# Mutating a minibinder against a cupin protein

The surface this binder covers consists mostly of loops, along with a few strand residues, and mixes charged, polar and nonpolar side chains. It belongs to a cupin domain-containing protein from Solirubrobacterales.

Target sequence: MGRLADAAARGPAVPSGRPATNRRTAMDGYALRRTEELASIHGGAVKLAAAELGVESFGLQVLDFPAGFDGYPEHDHAADGQEEVYAVLGGSAKFTVDGERVPVGPGDLLRVGPRSRRRLDPGPDGVRILAIGCAPSGAYERPEGFRLAAGA

The binder is a helical miniprotein of 89 residues.

Starting sequence: MLEELVKRAEEAIDNGADGEEFMEVLASIYNELAEKGYSYAEIFKIFKKIFKRVYEKFGPELMEKLFMEMVSSEDKELYSFFHNVYYGQ

Folding the sequences together gives this model.
């Protein structure tokens, strides 16, 4: 079970970690962030990678769900047309996509289409997933719940 | 009309609504729009505007608290709709 700390959902200071940096604006240059130091919501379960890196053209979050996490409701993207890819970075989970059970583990890539309902049940040791989303025919718009707090 | 809907959502939060109370206000707004004949897509866009305004006024910490309290709502589909508007990607 991970910590459920709000805006500071990161581990203790890491003595040897690579520092977070911005070399240029989001239009030019690069941004580098450590996953464990990203701003997060839901007690650390959703790390706001797109906002922290300055990605404006697609959704990019790290889902870091402990076993039993229930803060990610079953949903679809019919309203915004967003397709999503879930890249499993560690642990395990079971997706239920339109009622079909799809177990996943590290290295698996799962695409879910916009009209399919998906639910995610983390495995016994939790799961870490890189979630990527955008509508094929439209520009991505960052949802309000994934914006960084002012002064963050 | 949008300003009136925003005001109702903001006033609920200003009056100290918890997640259950806030959910009731959002559901009331949703049902009124549906009764007036707004489509699902139109209601989605209206709630995006409402949530942008309340986020700007109250900030992400209070909004996250309210949404986490709303998880226990009896209307799972409507909760999922509001969650998707506010947190979708």
């Amino acid at each position: 079970m991970g910590r459920l700390a709000d805006a500071a959902a990161r581990g203790p200071a890491v003595p040897s970690g690579r520092p977070a940096t911005n070399r240029r604006t989001a239009m030019d240059g690069y941004a580098l962030r450590r996953t464990e130091e990203l701003a997060s919501i839901h007690g650390g379960a959703v790390k706001l990678a797109a906002a922290e890196l300055g990605v404006e053209s697609f959704g990019l979050q790290v889902l870091d769900f402990p076993a039993g996490f229930d803060g990610y409701p079953e949903h679809d993207h019919a309203a915004d047309g967003q397709e999503e890819v879930y890249a499993v970075l560690g642990g395990s989970a079971k997706f239920t996509v339109d009622g079909e059970r799809v177990p996943v583990g590290p290295g698996d890539l799962l695409r879910v289409g916009p009209r399919s309902r998906r639910r995610l049940d983390p495995g016994p040791d939790g799961v870490r997933i890189l979630a990527i989303g955008c509508a094929p025919s439209g520009a991505y718009e960052r949802p309000e719940g994934f914006r960084l707090a002012a002064g963050a | 009309m949008l300003e009136e809907l925003v005001k109702r959502a903001e006033e609920a939060i200003d009056n100290g609504a918890d997640g259950e109370e806030f959910m009731e206000v959002l559901a009331s707004i949703y049902n009124e729009l549906a009764e007036k004949g707004y489509s699902y897509a139109e209601i989605f866009k209206i709630f995006k505007k409402i949530f942008k305004r309340v986020y700007e006024k109250f900030g992400p910490e209070l909004m996250e608290k309210l949404f986490m309290e709303m998880v226990s709502s009896e209307d799972k589909e409507l909760y999922s709709f509001f969650h998707n508007v506010y947190y979708g990607q």

Every structure and every effect on binding described here is a computed prediction, with no measurement behind it. Each design adds mutations to the running best, initially the starting sequence, and is compared with it. Mutations are always in the binder, and target residues are identified as such.

## Design 1: p.Asn84Leu, p.Tyr87Ser, p.Gly88Val

Q: What happens when three residues around the end of helix 5 change together?

A: The calculation disfavors the design. Originally, Asn84 hydrogen-bonds to the backbone of target Asp76, Tyr87 rests against target Ile41, His42, Gly145 and Phe146, and Gly88 grazes the surface. The mutant cannot be placed reliably. Losing the aromatic ring may matter, but no mutation is tested separately.

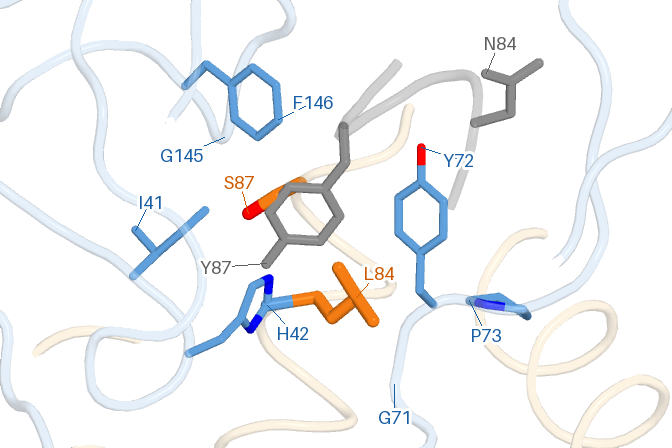
Mutations p.Tyr87Ser and p.Asn84Leu, with old side chains gray, new ones orange, and target residues including Ile41, His42 and Phe146 blue. Dashes in these pictures mark polar contacts in a single prediction; a bond that most other predictions lack is treated as absent in the text.

## Design 2: p.Tyr55Phe, p.Tyr86Arg

Q: How do phenylalanine and arginine compare with two interface tyrosines?

A: Together they are expected to reduce affinity. Tyr55, in helix 3, lies against target Glu144 and Arg147 and hydrogen-bonds to the target's Leu148 backbone. Tyr86, in helix 5, contacts target Glu144 and Gly145. Phenylalanine lacks the hydrogen-bonding hydroxyl, a possible cost, but the new binding geometry is uncertain.

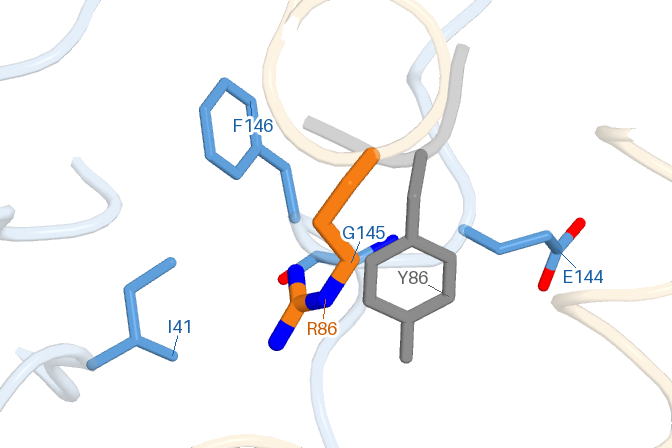
Mutation p.Tyr86Arg beside target Ile41, Glu144, Gly145 and Phe146.

## Design 3: p.Phe51Met

Q: What does a flexible methionine do in place of this helix 3 ring?

A: Predicted affinity is essentially unchanged, so the starting sequence remains the running best. Phe51 only brushes target Glu144, and the mutant complex is too uncertain to interpret.

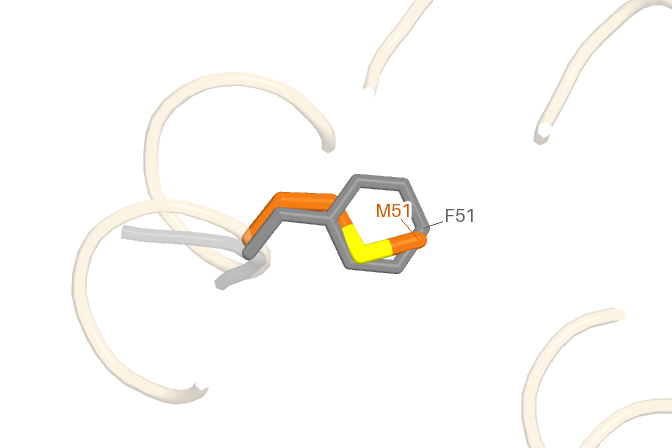
Mutation p.Phe51Met, with no target residue near enough to draw.

## Design 4: p.Tyr86Asn

Q: What if Tyr86 becomes a small amide?

A: The mutation is favored by the calculation and carried forward. Asn86 keeps the backbone hydrogen bond with target Gly145, giving up the one with target Glu144 and the packing against both. Elsewhere, binder Glu77 gains a salt bridge to target Arg117. Tyr55 trades packing on target Arg147 for Gly145, and binder Gln89 trades target Phe146 for Gly59. The smaller residue may let the interface resettle.

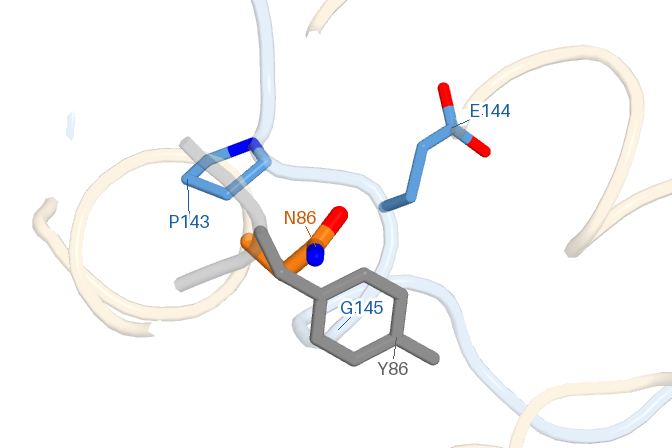
Mutation p.Tyr86Asn beside target Pro143, Glu144 and Gly145.

## Design 5: p.Gln89Asn

Q: What follows from shortening the binder's terminal side chain?

A: This is expected to enhance affinity, and it joins the running best. Like glutamine, Asn89 touches target Gly59 and hydrogen-bonds to target Gln61, Glu84, Tyr140 and the Leu60 and Ala131 backbones. Packing against target Glu84 and a bond to target Gln82 disappear. No new contact explains the gain, though the shorter amide may fit these strands more comfortably.

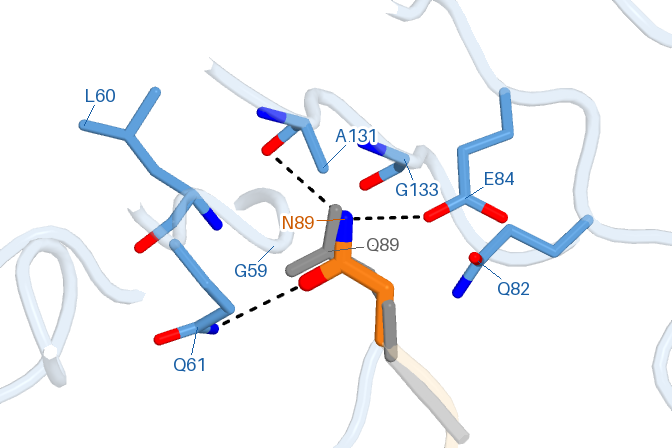
Mutation p.Gln89Asn among target Gly59, Leu60, Gln61, Glu84 and Ala131.

## Design 6: p.Tyr55Arg, p.Asn86Tyr, p.Asn89Leu

Q: How does Arg55 fare alongside a restored Tyr86 and a terminal leucine?

A: The combination is strongly disfavored by the calculation. Arg55 adds hydrogen bonds to the target backbone and Tyr86 regains its packing. However, Leu89 replaces the amide's hydrogen bonds with nonpolar contact, and binder Glu64 loses a bond to target His42. The lost polar pairing may outweigh the additions.

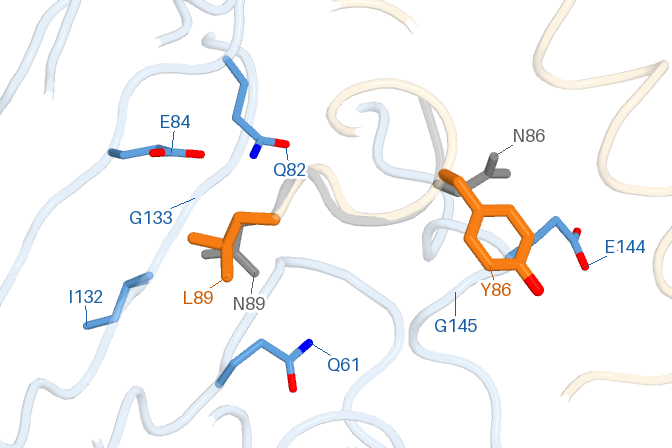
Mutations p.Asn89Leu and p.Asn86Tyr with target Gln61, Glu84, Glu144 and Gly145.

## Design 7: p.Lys48Arg, p.Tyr55Arg, p.His83Trp

Q: What about two arginines in helix 3 and a tryptophan in helix 5?

A: The calculation favors the set, and all three are kept. Where Lys48 simply touches target Glu141, Arg48 forms a salt bridge, bonds to its backbone and reaches target Pro143. Tyr55 offers only packing, whereas Arg55 also hydrogen-bonds to the target's Glu144 and Arg147 backbones. Trp83 extends histidine's contact with target Pro73 to Tyr72 and His75, while binder Asn89 loses its bond to target Leu60.

Arginine's charge and multiple donors plausibly suit this acidic loop, and tryptophan offers a broad face, but their separate contributions are unknown.

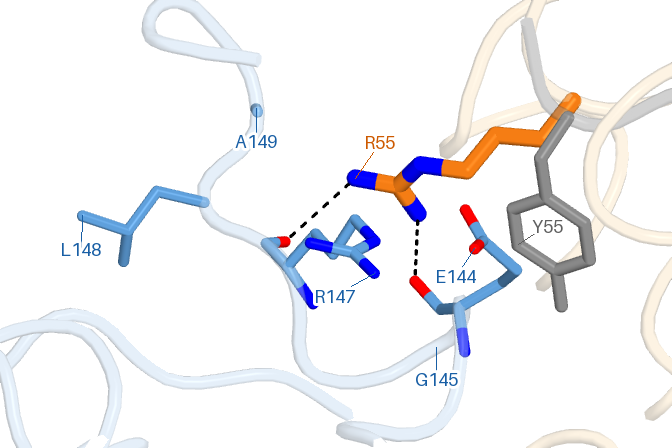
Mutation p.Tyr55Arg beside target Glu144, Arg147 and Leu148.

## Design 8: p.Arg48Asn, p.Asn86Gln, p.Tyr87Thr

Q: How do these neutral polar replacements behave?

A: They are expected to reduce affinity sharply, and no dependable binding geometry emerges. Asn48 cannot reproduce the salt bridge with target Glu141, and Thr87 lacks the ring that meets target His42 and Phe146. Either could contribute, as could the longer Gln86.

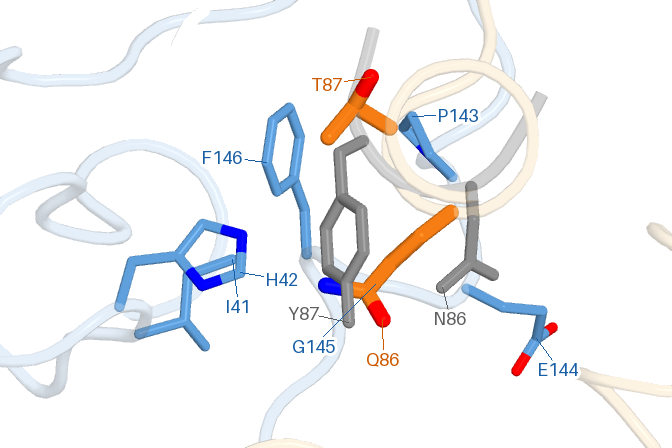
Mutations p.Asn86Gln and p.Tyr87Thr near target Ile41, His42, Gly145 and Phe146.

## Design 9: p.Tyr40Arg, p.Phe44His

Q: What if two positions early in helix 3 become more polar?

A: The pair is favored by the calculation and retained. Arg40 loses tyrosine's packing against target Ala78 and Ala79, only skimming the latter. His44, like phenylalanine, meets target Ala79 and Asp80.

Binder Arg48 exchanges contact with target Pro143 for a bond to the target's Arg142 backbone, and binder Asn84 shifts a hydrogen bond from target Asp76 to His77. These shifts may help, as might positive charge near the target's aspartates.

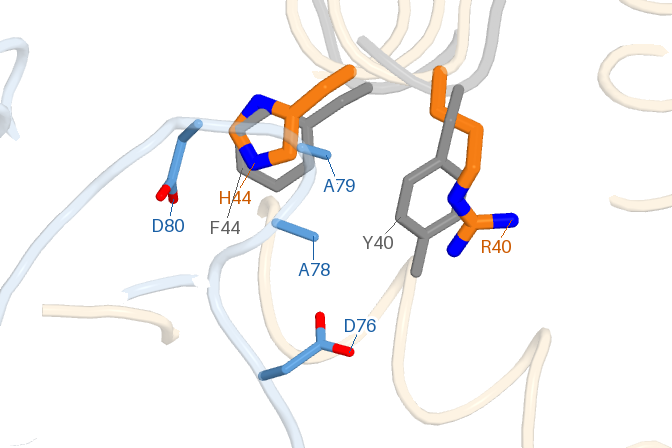
Mutations p.Phe44His and p.Tyr40Arg near target Asp76, Ala78, Ala79 and Asp80.

## Design 10: p.Glu10Leu, p.Val71Ala, p.Glu74Lys

Q: What comes of mutations in helix 1, helix 4 and the following loop?

A: They are expected to enhance affinity and enter the running best. None of these positions contacts the target consistently, before or after. Binder Ser80 gains packing against target His75, but the contacts leave the result largely unexplained.

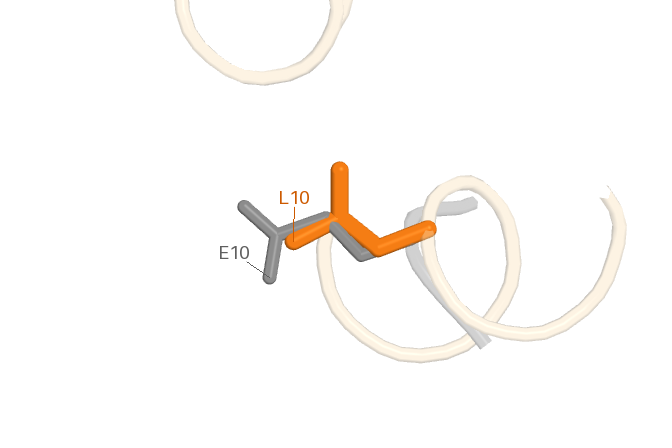
Mutation p.Glu10Leu, with no target residue close enough to show.

## Design 11: p.Pro60Ala

Q: How does alanine compare with proline in helix 4?

A: The calculation rates them about equally, and proline stays. Pro60 makes only glancing contact with target Ala149 and Ala60 has no steady partner, so little seems to be at stake.

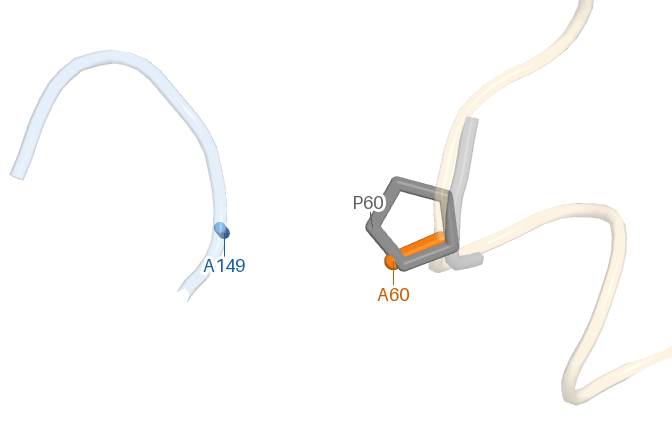
Mutation p.Pro60Ala beside target Ala149.

## Design 12: p.Val6Ile, p.Arg48Lys, p.Asn89Leu

Q: What do two conservative swaps and a terminal leucine produce?

A: The calculation strongly disfavors them. Position 6 has no steady target contact. Lys48 loses the salt bridge to target Glu141 and the bond to the target's Arg142 backbone, while Leu89 gives up the amide's hydrogen bonds. New contacts from binder Pro60 and Asn86 apparently do not compensate.

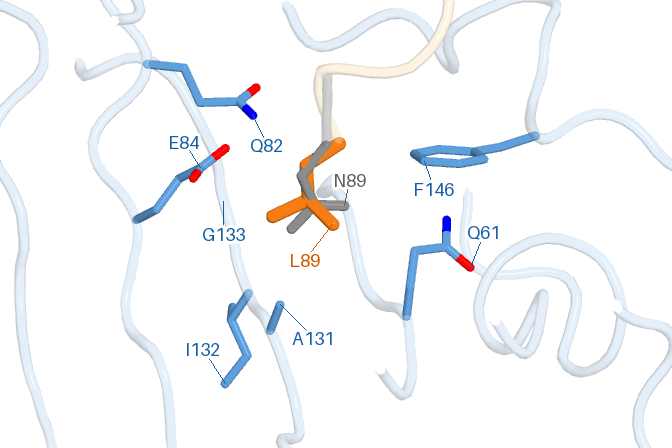
Mutation p.Asn89Leu among target Gln61, Glu84, Ala131 and Ile132.

## Design 13: p.Tyr87Trp

Q: What does a larger aromatic ring do at position 87?

A: It is expected to reduce affinity. Trp87 still meets target His42, Gly145 and Phe146 but loses Ile41. Binder Arg55 also loses packing against target Arg147 and a bond to the target's Leu148 backbone, suggesting that the extra bulk disturbs the fit along this loop.

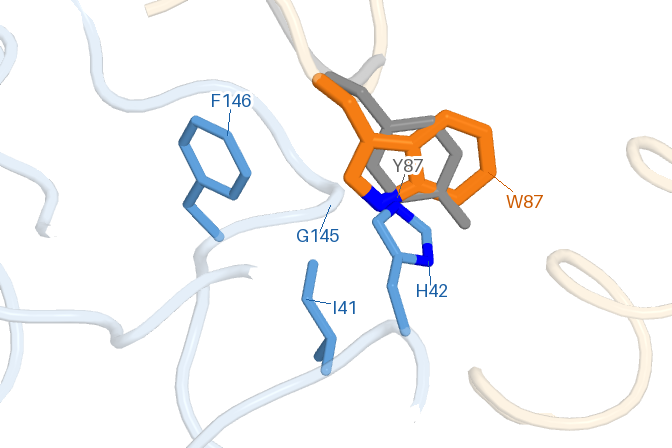
Mutation p.Tyr87Trp with target Ile41, His42, Gly145 and Phe146.

## Design 14: p.Asn89Leu

Q: What is the effect of the terminal leucine alone?

A: It is strongly disfavored by the calculation. Leu89 nestles against target Gly59, Gln61, Glu84, Ala131 and Ile132, and its backbone still bonds to target Tyr140. Its side chain cannot hydrogen-bond to target Gln61, Glu84 or Ala131, so it probably covers polar groups without satisfying them. This mutation could account for much of the outcome in designs 6 and 12.

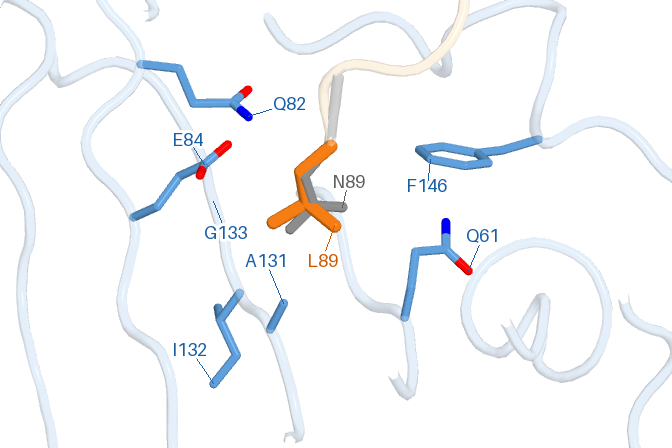
Mutation p.Asn89Leu beside target Gln61, Gln82, Glu84 and Ala131.

## Design 15: p.Ala41Met, p.Ser80Tyr, p.Asn86Asp

Q: How do two larger side chains and an added negative charge fare?

A: They are expected to reduce affinity greatly. Met41 makes fuller contact with target Ala79, and Tyr80 meets target Pro73 and Glu74 instead of His75. Asp86 keeps the backbone bond with target Gly145, but binder Arg55 loses its bonds to the target's Glu144 and Arg147 backbones. Repulsion between Asp86 and target Glu144 is one possible cause, and added bulk is another.

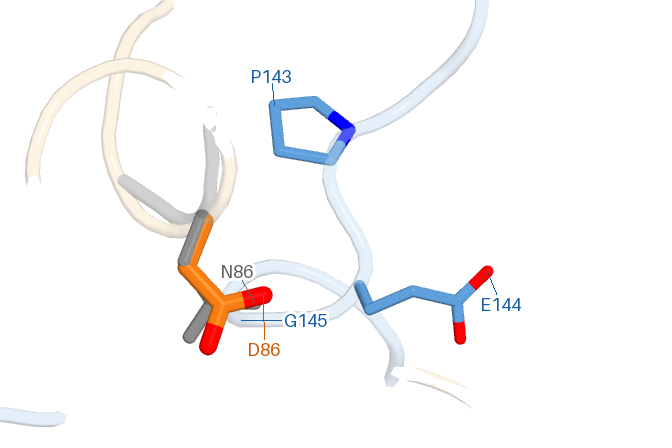
Mutation p.Asn86Asp beside target Pro143, Glu144 and Gly145.

## Design 16: p.Arg48Tyr, p.Phe51Tyr, p.Asn89Val

Q: What happens with two tyrosines in helix 3 and a terminal valine?

A: The calculation disfavors this design by a wide margin. Tyr48 gains a hydrogen bond to target Arg147 but forfeits the salt bridge with target Glu141. Tyr51 settles against target Glu144, which also gains a salt bridge from binder Arg55. Val89, like leucine, substitutes packing for side-chain hydrogen bonds, plausibly with a similar penalty.

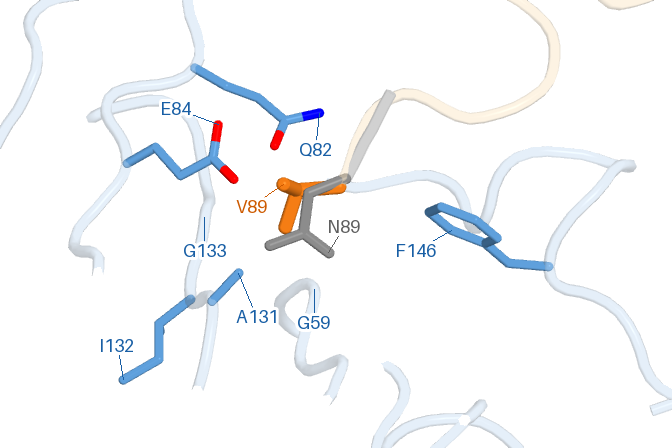
Mutation p.Asn89Val among target Gly59, Glu84, Ala131, Ile132 and Gly133.

## What this target wants from a binder

Design 10 is the overall best. Its interface is confidently predicted, and the calculation strongly favors it over the start. It carries p.Glu10Leu, p.Tyr40Arg, p.Phe44His, p.Lys48Arg, p.Tyr55Arg, p.Val71Ala, p.Glu74Lys, p.His83Trp, p.Tyr86Asn and p.Gln89Asn.

Final sequence: MLEELVKRALEAIDNGADGEEFMEVLASIYNELAEKGYSRAEIHKIFRKIFKRVREKFGPELMEKLFMEMASSKDKELYSFFWNVNYGN

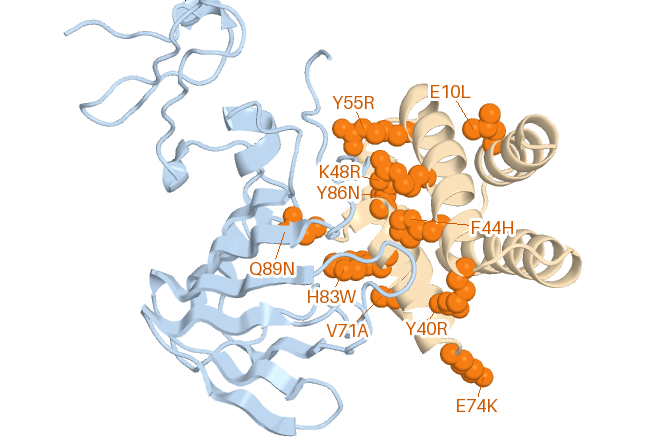
The final complex, with the target pale blue, the binder pale orange and side chains that differ from the start as orange spheres.

Helix 3, helix 5 and the terminal residue carry most of the modelled interface, with binder Glu64 adding hydrogen bonds to target His42. The clearest preferences come from single mutations. The predictions favor a short amide at position 89 to pair with target Gln61, Glu84 and the Ala131 backbone. They also favor asparagine over tyrosine at 86, and tyrosine over tryptophan at 87, against target Ile41, His42 and Phe146.

Other features are favored only as parts of combinations: arginines at 48 and 55 along the target loop from Glu141 to Leu148, a broad aromatic at 83 against target Pro73, and polar residues at 40 and 44.

Above all, the predictions argue against a nonpolar side chain at 89, even when it touches more of the target. They also disfavor combinations that shrink Tyr87, replace Arg48, or put an acid at 86 alongside extra bulk at 41 and 80.